The target was the Activator of Hsp90 ATPase-like protein from Chitinophagaceae.

Target sequence: MNTVERDIPIDAPVEKIWQVLTDAAYINLWDDVPGSFTDSKLSLGSKLIWDLEDGHQSSITVTVFEPESELRTDLYVTRWPSPPSAYDIAYHYRIINRQNQTVLKITVGDFEALGDKAPNYVEASEEFLQAAGDKIKELAEARA

Starting minibinder sequence: MSARERRRAAGLARMRALHDEARRAGSDNAGQILLAYAREVRDRPEVRDNPSDFQYLLRQYFYLVFQ

Folding the sequences together gives this model.
Amino acid sequence: MNTVERDIPIDAPVEKIWQVLTDAAYINLWDDVPGSFTDSKLSLGSKLIWDLEDGHQSSITVTVFEPESELRTDLYVTRWPSPPSAYDIAYHYRIINRQNQTVLKITVGDFEALGDKAPNYVEASEEFLQAAGDKIKELAEARA
Amino acid sequence: MSARERRRAAGLARMRALHDEARRAGSDNAGQILLAYAREVRDRPEVRDNPSDFQYLLRQYFYLVFQ
Repeated sequence: MNTVERDIPIDAPVEKIWQVLTDAAYINLWDDVPGSFTDSKLSLGSKLIWDLEDGHQSSITVTVFEPESELRTDLYVTRWPSPPSAYDIAYHYRIINRQNQTVLKITVGDFEALGDKAPNYVEASEEFLQAAGDKIKELAEARA
Repeated sequence: MSARERRRAAGLARMRALHDEARRAGSDNAGQILLAYAREVRDRPEVRDNPSDFQYLLRQYFYLVFQ
């Protein structure tokens, strides 16, 4: 199993955390929103596509969208040797309340199907998660 | 062309050059070299407060390391 996970305690209302995860202007502060995505926020089925070289693309597609609870975006890179249906690789965001504490759990993977490249994806995803997680917490906790 | 677009074009060009150089040299550590560059970009003052440029480079990294 090749997944990366981080639990992030966030002292903010669940509504604000959800806004930070799903509003395109916020997403563009902790991740990247390609210029071709013109909606103001994510919804079920939203697709963000980054053009790469040689006609390749990277994309994420919103496949789970439960407001204030759960967001899943499925990752695909057209350079991968199999079609999208062969993979179960995603960024998964869950907002969890535990005894007066709100925790955002972020899981990335599972990269196992990528074979000998899985370690590269794990290492890069650790870097993504550290930077994105820190920024999401900062944005969610900022006063309005 | 915006400053953000210029930074991203420069970053991608550098990442591509590092990848091509490592591949020509037969290096098994091309991925480590690319990720080290991405970390350097992350630590720049203009990126620390908005890691979007860093996250963009990681998407390019995902493409480049898959042979």

All structures and binding outcomes described here were computed predictions, not measurements.

The first mutant, L35F/Y61N, had far lower predicted affinity than the starting design. On the binder's second helix, Phe35 lay against the target's Glu123, Ala124 and Glu127, just as leucine had. On the fourth helix, Asn61 lost the tyrosine's hydrogen bond to target Asn120 and its packing against Asn120 and Ala124. The missing ring was a plausible cause, although neither replacement was tested alone.

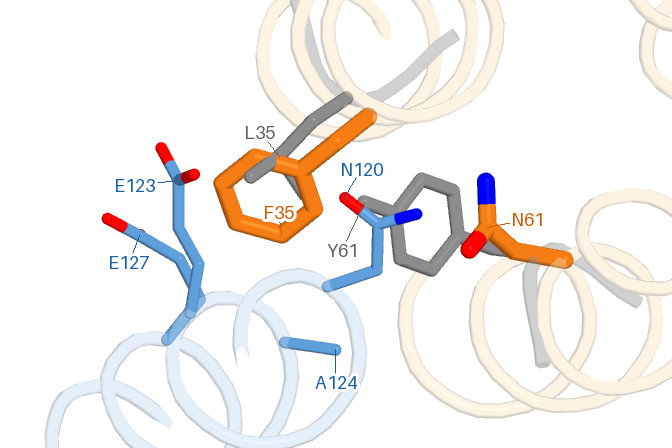
L35F/Y61N beside target Asn120, Glu123, Ala124 and Glu127, with old side chains in gray, new ones in orange and target residues in blue. Only one of the repeated predictions is pictured each time, with dashes for its possible hydrogen bonds; the text follows the consensus of the predictions, so the two can differ.

V65I, near the end of the fourth helix, left the modelled interaction about as strong as before. Valine had only grazed the target's Lys117, Asn120 and Tyr121, whereas the larger isoleucine packed against Asn120 and Tyr121 and made a backbone hydrogen bond to Lys117. The closer fit brought no clear benefit, so the starting design remained the current lead.

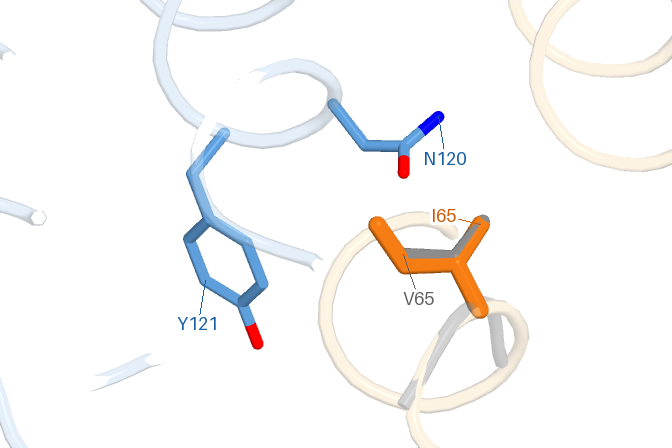
V65I with target Asn120 and Tyr121.

With L35F/F66I, the modelled interaction got weaker. Binder position 35 again kept its partners. Phe66 had rested among the target's Trp80, Pro81, Leu114, Lys117 and Tyr121, with a backbone hydrogen bond to Arg79, but isoleucine lost that bond and reached only Arg79, Trp80 and Lys117. A branched side chain may have covered this largely nonpolar patch less well than a flat ring, though Phe35 could have shared the blame.

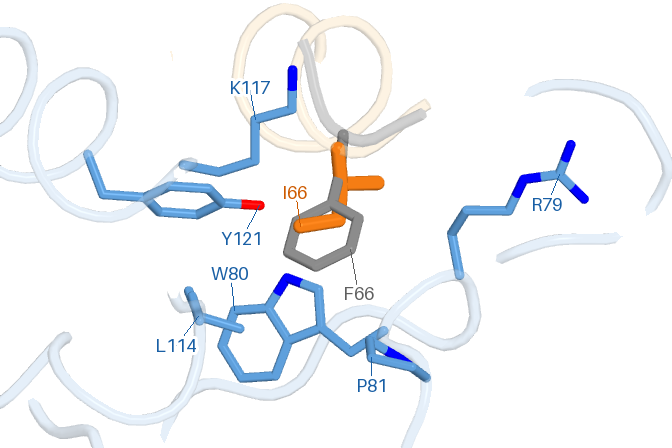
F66I among target Arg79, Trp80, Pro81, Leu114, Lys117 and Tyr121.

L64D/F66W lowered predicted affinity. The binder's Trp66 kept most of the phenylalanine's packing and formed a hydrogen bond to target Tyr121. Leu64 had made no lasting contact, and aspartate in its place put a negative charge close to the target's Glu53. Repulsion was a reasonable explanation, but it could not be separated from the effect of the bulkier ring.

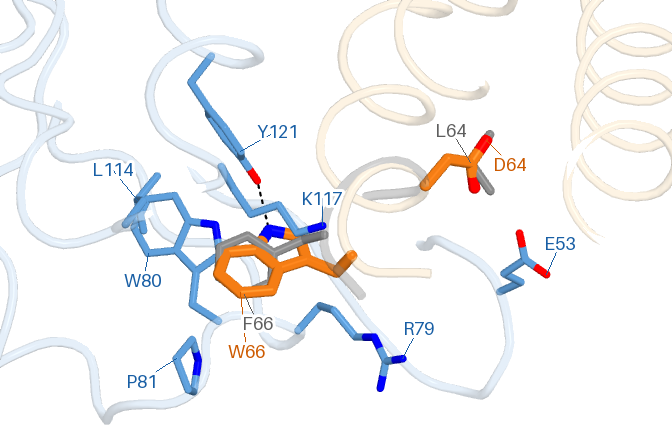
L64D/F66W with target residues including Glu53, Arg79, Trp80 and Tyr121.

The charge reversal R59E, midway along the fourth helix, weakened the modelled interaction. Arginine had formed a salt bridge with target Asp31 while leaning on Trp50. Glutamate still touched Trp50 and found a hydrogen bond to target Ser58, but that was apparently a poor trade for the pairing of opposite charges.

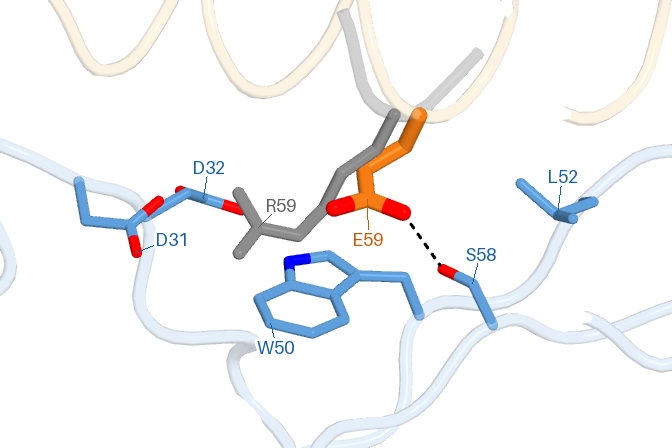
R59E near target Asp31, Trp50 and Ser58.

Predicted affinity was higher for Y56W, and this mutant became the current lead. On the fourth helix, Tyr56 had only brushed the target's Asp32 and Trp50, while tryptophan settled against Asp32. Its broader ring probably reached that loop more effectively. The gain came despite losses elsewhere, including the hydrogen bond from binder Arg4 to target Asn28.

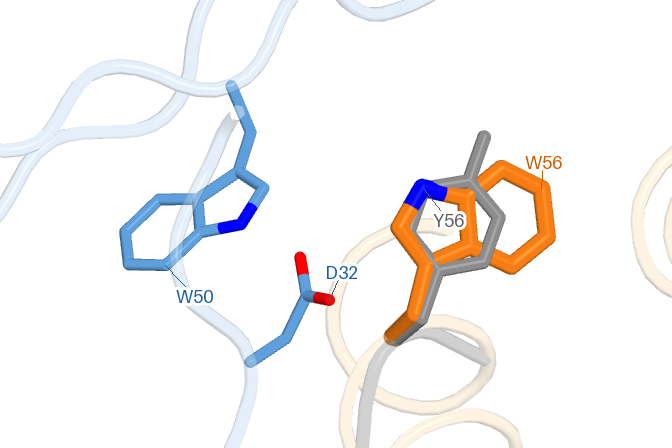
Y56W beside target Asp32 and Trp50.

Adding L35Q to the new lead made the modelled interaction weaker. Leucine had packed against the target's Glu123 and Ala124, but glutamine made only glancing contact with that helix. One turn away, binder Arg39 also lost its salt bridge to target Glu127. A nonpolar side chain seemed better suited to lying across an alanine and the carbon stem of a glutamate.

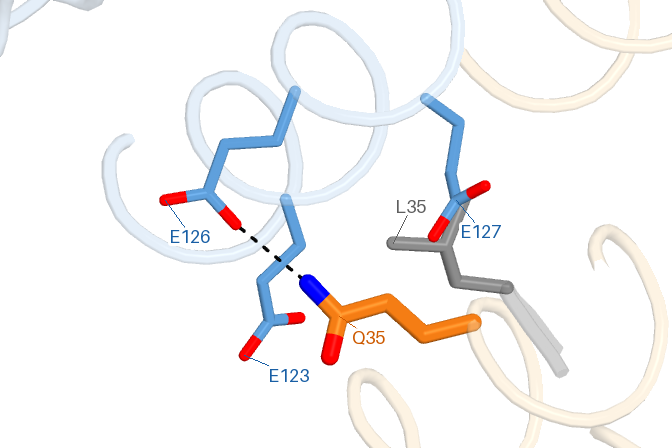
L35Q near target Glu123, Glu126 and Glu127, with the old binder overlaid on the new pose.

F66Q left predicted affinity essentially unchanged and was not kept. Glutamine gave up the ring's packing against target Pro81, Leu114, Lys117 and Tyr121, yet stayed against Arg79 and Trp80 and preserved the backbone hydrogen bond to Arg79. It also hydrogen-bonded to Tyr121, so polar contact may have made up for the lost nonpolar surface.

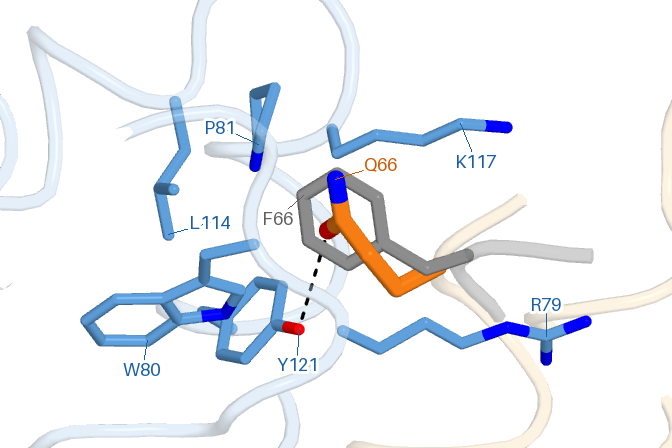
F66Q among target Arg79, Trp80, Pro81, Leu114, Lys117 and Tyr121.

In the binder's first helix, R4A made no real difference to the modelled interaction. Arg4 was only skimming the target's Asn28 and Asp32 in the current lead, so there was presumably little to lose when alanine fell out of reach. The lead kept its arginine.

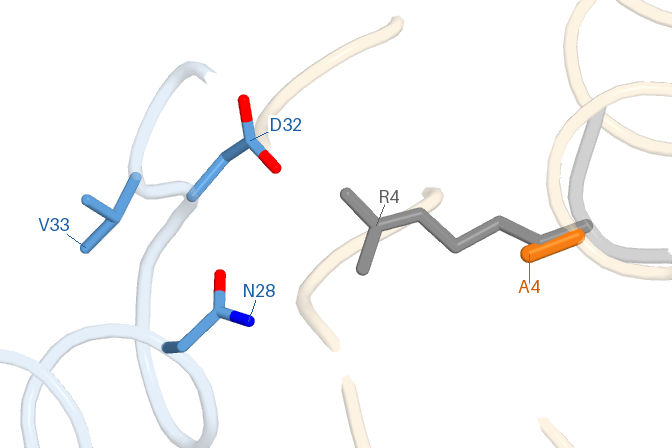
R4A near target Asn28, Asp32 and Val33.

The Q32N mutant had about the same predicted affinity as the current lead and was set aside. The binder's Gln32, on the second helix, had no stable partner, and asparagine came only fleetingly close to target Glu123. Both amides appeared to sit at the fringe of the interface.

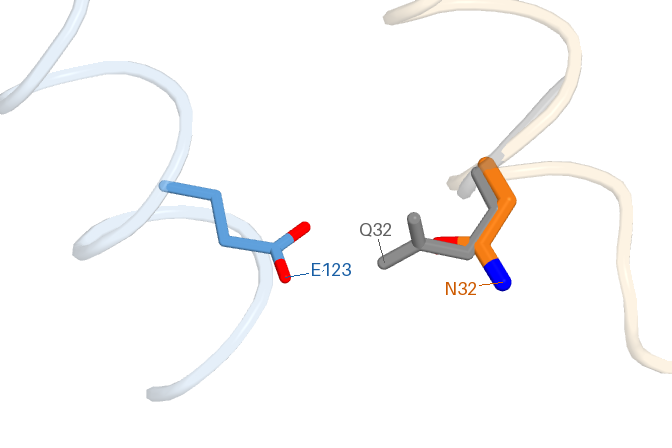
Q32N with target Glu123.

With Q55A, on the fourth helix, the strength of the modelled interaction held steady, and the lead did not change. Glutamine had hydrogen-bonded to the backbone of target Trp30 and Phe128. Alanine could not do so, but it still packed against Asp31 and Phe128. Those bonds may have offered little net gain, since a polar group has to shed water to form them.

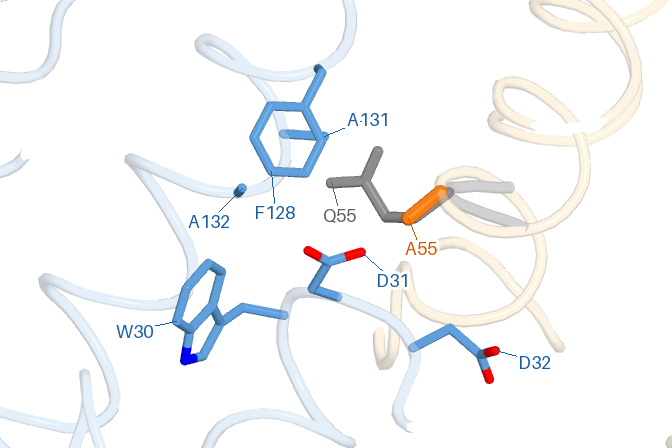
Q55A with target residues including Trp30, Asp31 and Phe128.

At the same position, Q55N gave lower predicted affinity. Asparagine retained the packing and the bond to the backbone of target Trp30, but lost the bond to Phe128. That loss alone could not explain the result, because alanine had managed without it. Perhaps the shorter amide paid the cost of burying a polar group without satisfying it as fully as glutamine.

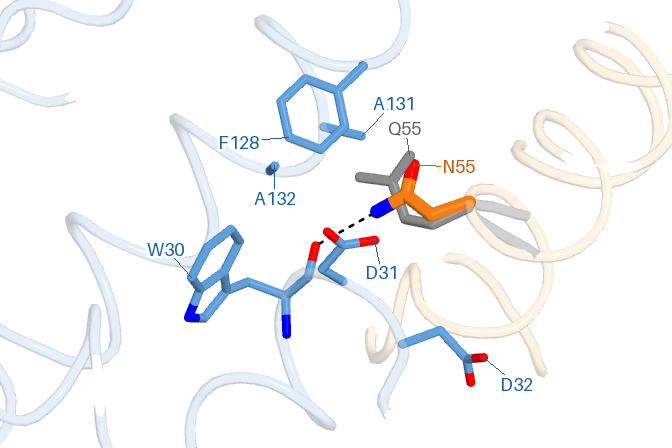
Q55N with target residues including Trp30, Asp31 and Phe128.

R8S/R42Q made the modelled interaction much weaker. Arg8 on the binder's first helix had formed a salt bridge with target Asp32, and Arg42 on the second helix had done so with target Glu127. Neither neutral replacement held on to the target, and binder Ser52 also lost its hydrogen bond to Asp32. The result suggested that charge pairing mattered greatly, without showing which arginine mattered more.

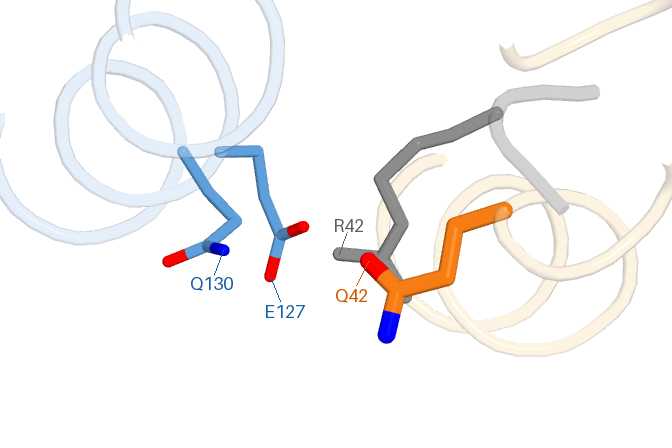
R42Q near target Glu127 and Gln130, with the old binder overlaid on the new pose.

Q60W strengthened the modelled interaction and joined Y56W in the current lead. From the fourth helix, glutamine had scarcely reached the target strand carrying Asp51 and Leu52. Tryptophan lay against Leu52 and Glu53, probably giving their nonpolar portions a broad face to rest on. Nearby, binder Tyr63 lost a hydrogen bond to target Asp54 and gained one to Glu53, and binder Phe62 regained contact with target Leu75.

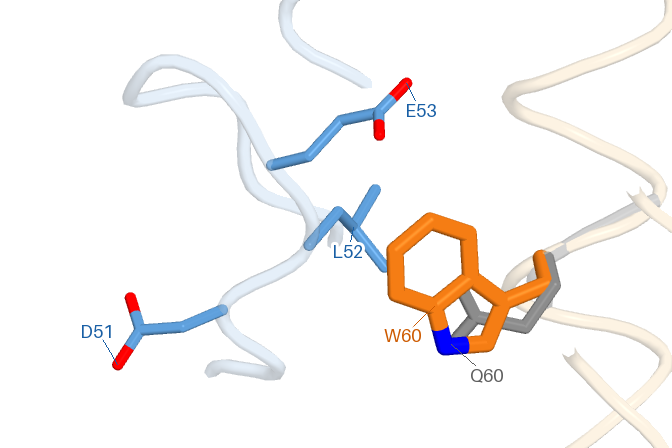
Q60W beside target Asp51, Leu52 and Glu53.

Predicted affinity fell with N50Y, in the loop leading into the binder's fourth helix. Asparagine had lightly touched the target's Asn28 and Leu29, and tyrosine made no persistent contact. So small a change in contacts did not explain the drop.

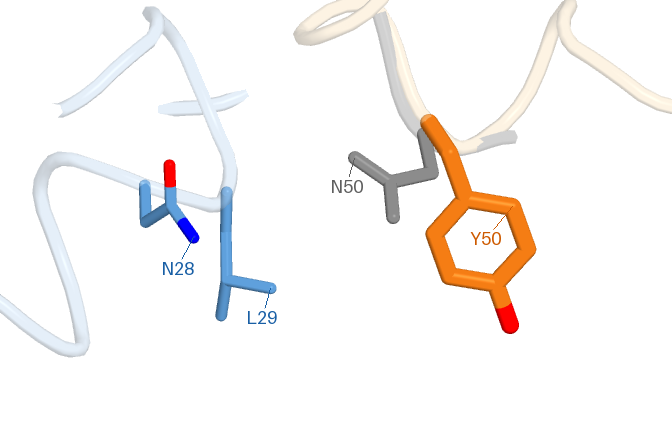
N50Y near target Asn28 and Leu29.

R16K, on the first helix, left predicted affinity about where it was and was not carried forward. Lysine formed a salt bridge with target Glu53 just as arginine had, which suggested that either positive side chain could serve here.

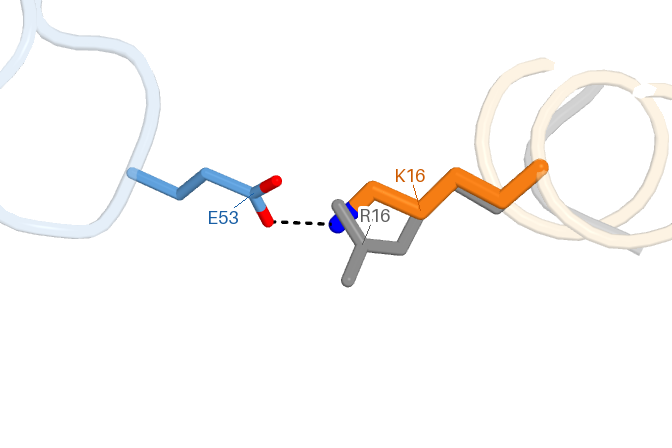
R16K with target Glu53.

The modelled interaction got weaker with R8Y. Tyrosine packed against target Asp32 and hydrogen-bonded to it, but the arginine's salt bridge was gone. New polar contacts elsewhere, such as a bridge from binder Arg39 to target Glu123, did not make up the difference. Like the earlier mutant containing R8S, this one pointed to a preference for positive charge at binder position 8.

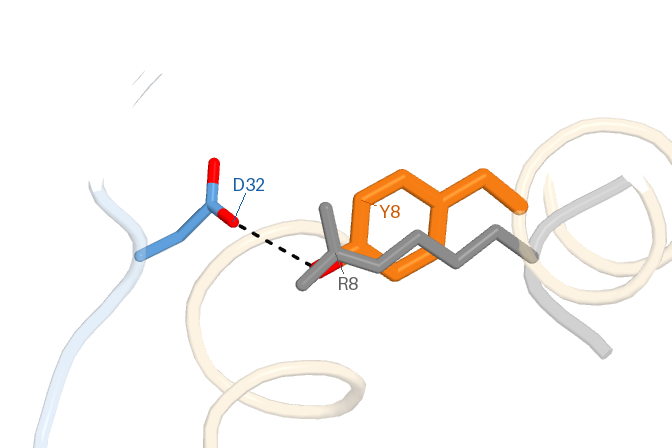
R8Y beside target Asp32.

R39K/V65I raised predicted affinity, and both replacements entered the current lead. Binder Lys39 kept the arginine's packing and salt bridge with target Glu127. Ile65 kept the backbone hydrogen bond that valine was by then making to target Lys117, and added packing against Asn120 and Tyr121. That packing may have helped, but V65I alone had been neutral in the starting design, so the gain could have depended on Lys39 or on the tryptophans added since.

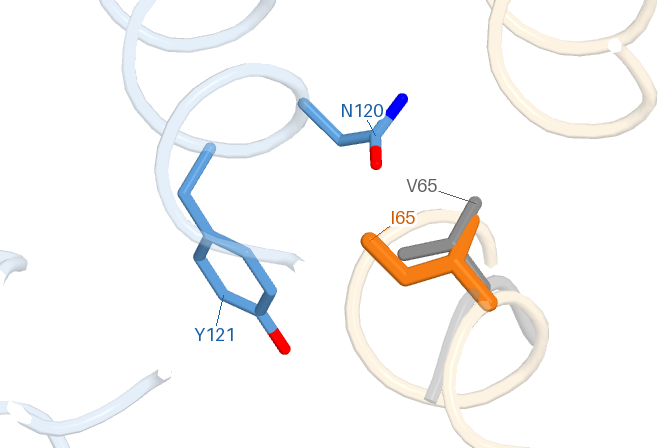
V65I beside target Asn120 and Tyr121.

The I65S mutant had lower predicted affinity than this lead, so isoleucine stayed. Serine hardly reached the target's Lys117 and Tyr121, and both the backbone hydrogen bond and the packing against Asn120 and Tyr121 disappeared. It was probably too small and polar to fill the space beside that helix.

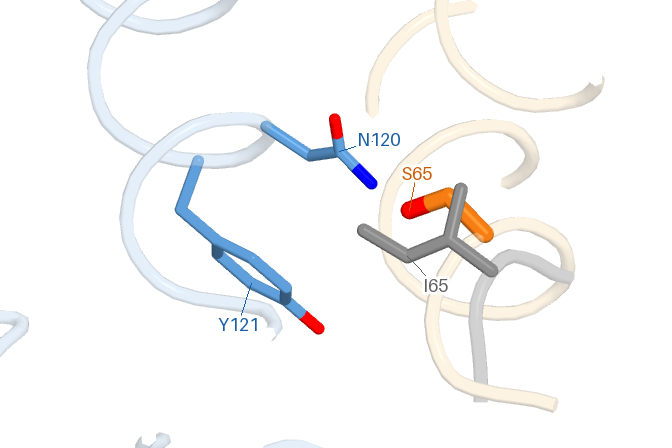
I65S with target Asn120 and Tyr121.

The best design overall carried R39K/Y56W/Q60W/V65I. Its predicted affinity was far higher than that of the starting design, and its interface was modelled with confidence.

Final sequence: MSARERRRAAGLARMRALHDEARRAGSDNAGQILLAYAKEVRDRPEVRDNPSDFQWLLRWYFYLIFQ

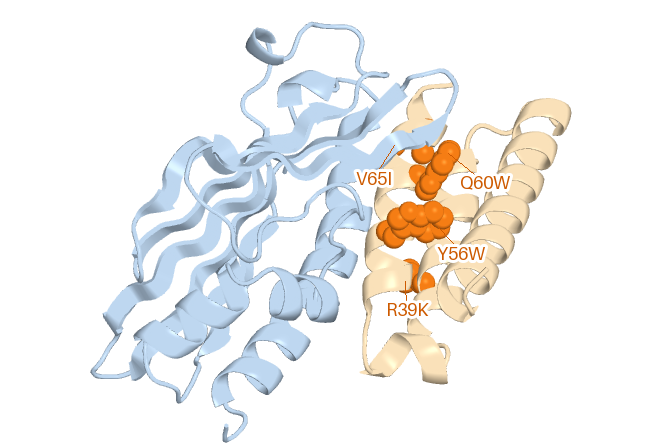
The whole final complex, with the target in pale blue, the binder in pale orange and the side chains changed by R39K/Y56W/Q60W/V65I as orange spheres.

Against this target, the predictions favored a binder whose fourth helix presented large aromatic and nonpolar side chains. The clearest gains came from tryptophans where the original residues had been almost out of reach: position 56 against target Asp32, and position 60 against target Leu52 and Glu53. Along the same helix, binder Pro51, Phe54 and Leu58 covered the area around target Trp30, Phe128 and Ala131, while Phe62 met target Leu75 and Tyr121, and Tyr63 met target Leu52 and Arg79, though none of these binder residues was varied. The target helix running from Lys117 to Ala124 was best served by binder Leu35, Ile65 and probably Tyr61.

Around that core, the predictions favored positive charges facing the target's acidic residues: binder Arg8 for Asp32, Arg59 for Asp31, arginine or lysine at position 16 for Glu53, and Lys39 and probably Arg42 for Glu127. There was more freedom at binder positions 4 and 32, and position 55 accepted glutamine or alanine, while position 66 accepted phenylalanine or glutamine. The predictions argued against removing or reversing the paired charges, putting polar side chains at binder positions 35 or 65, and using asparagine at 55 or tyrosine at 50. Asparagine at 61, aspartate at 64 and isoleucine at 66 also looked worth avoiding, although each was seen only alongside another replacement.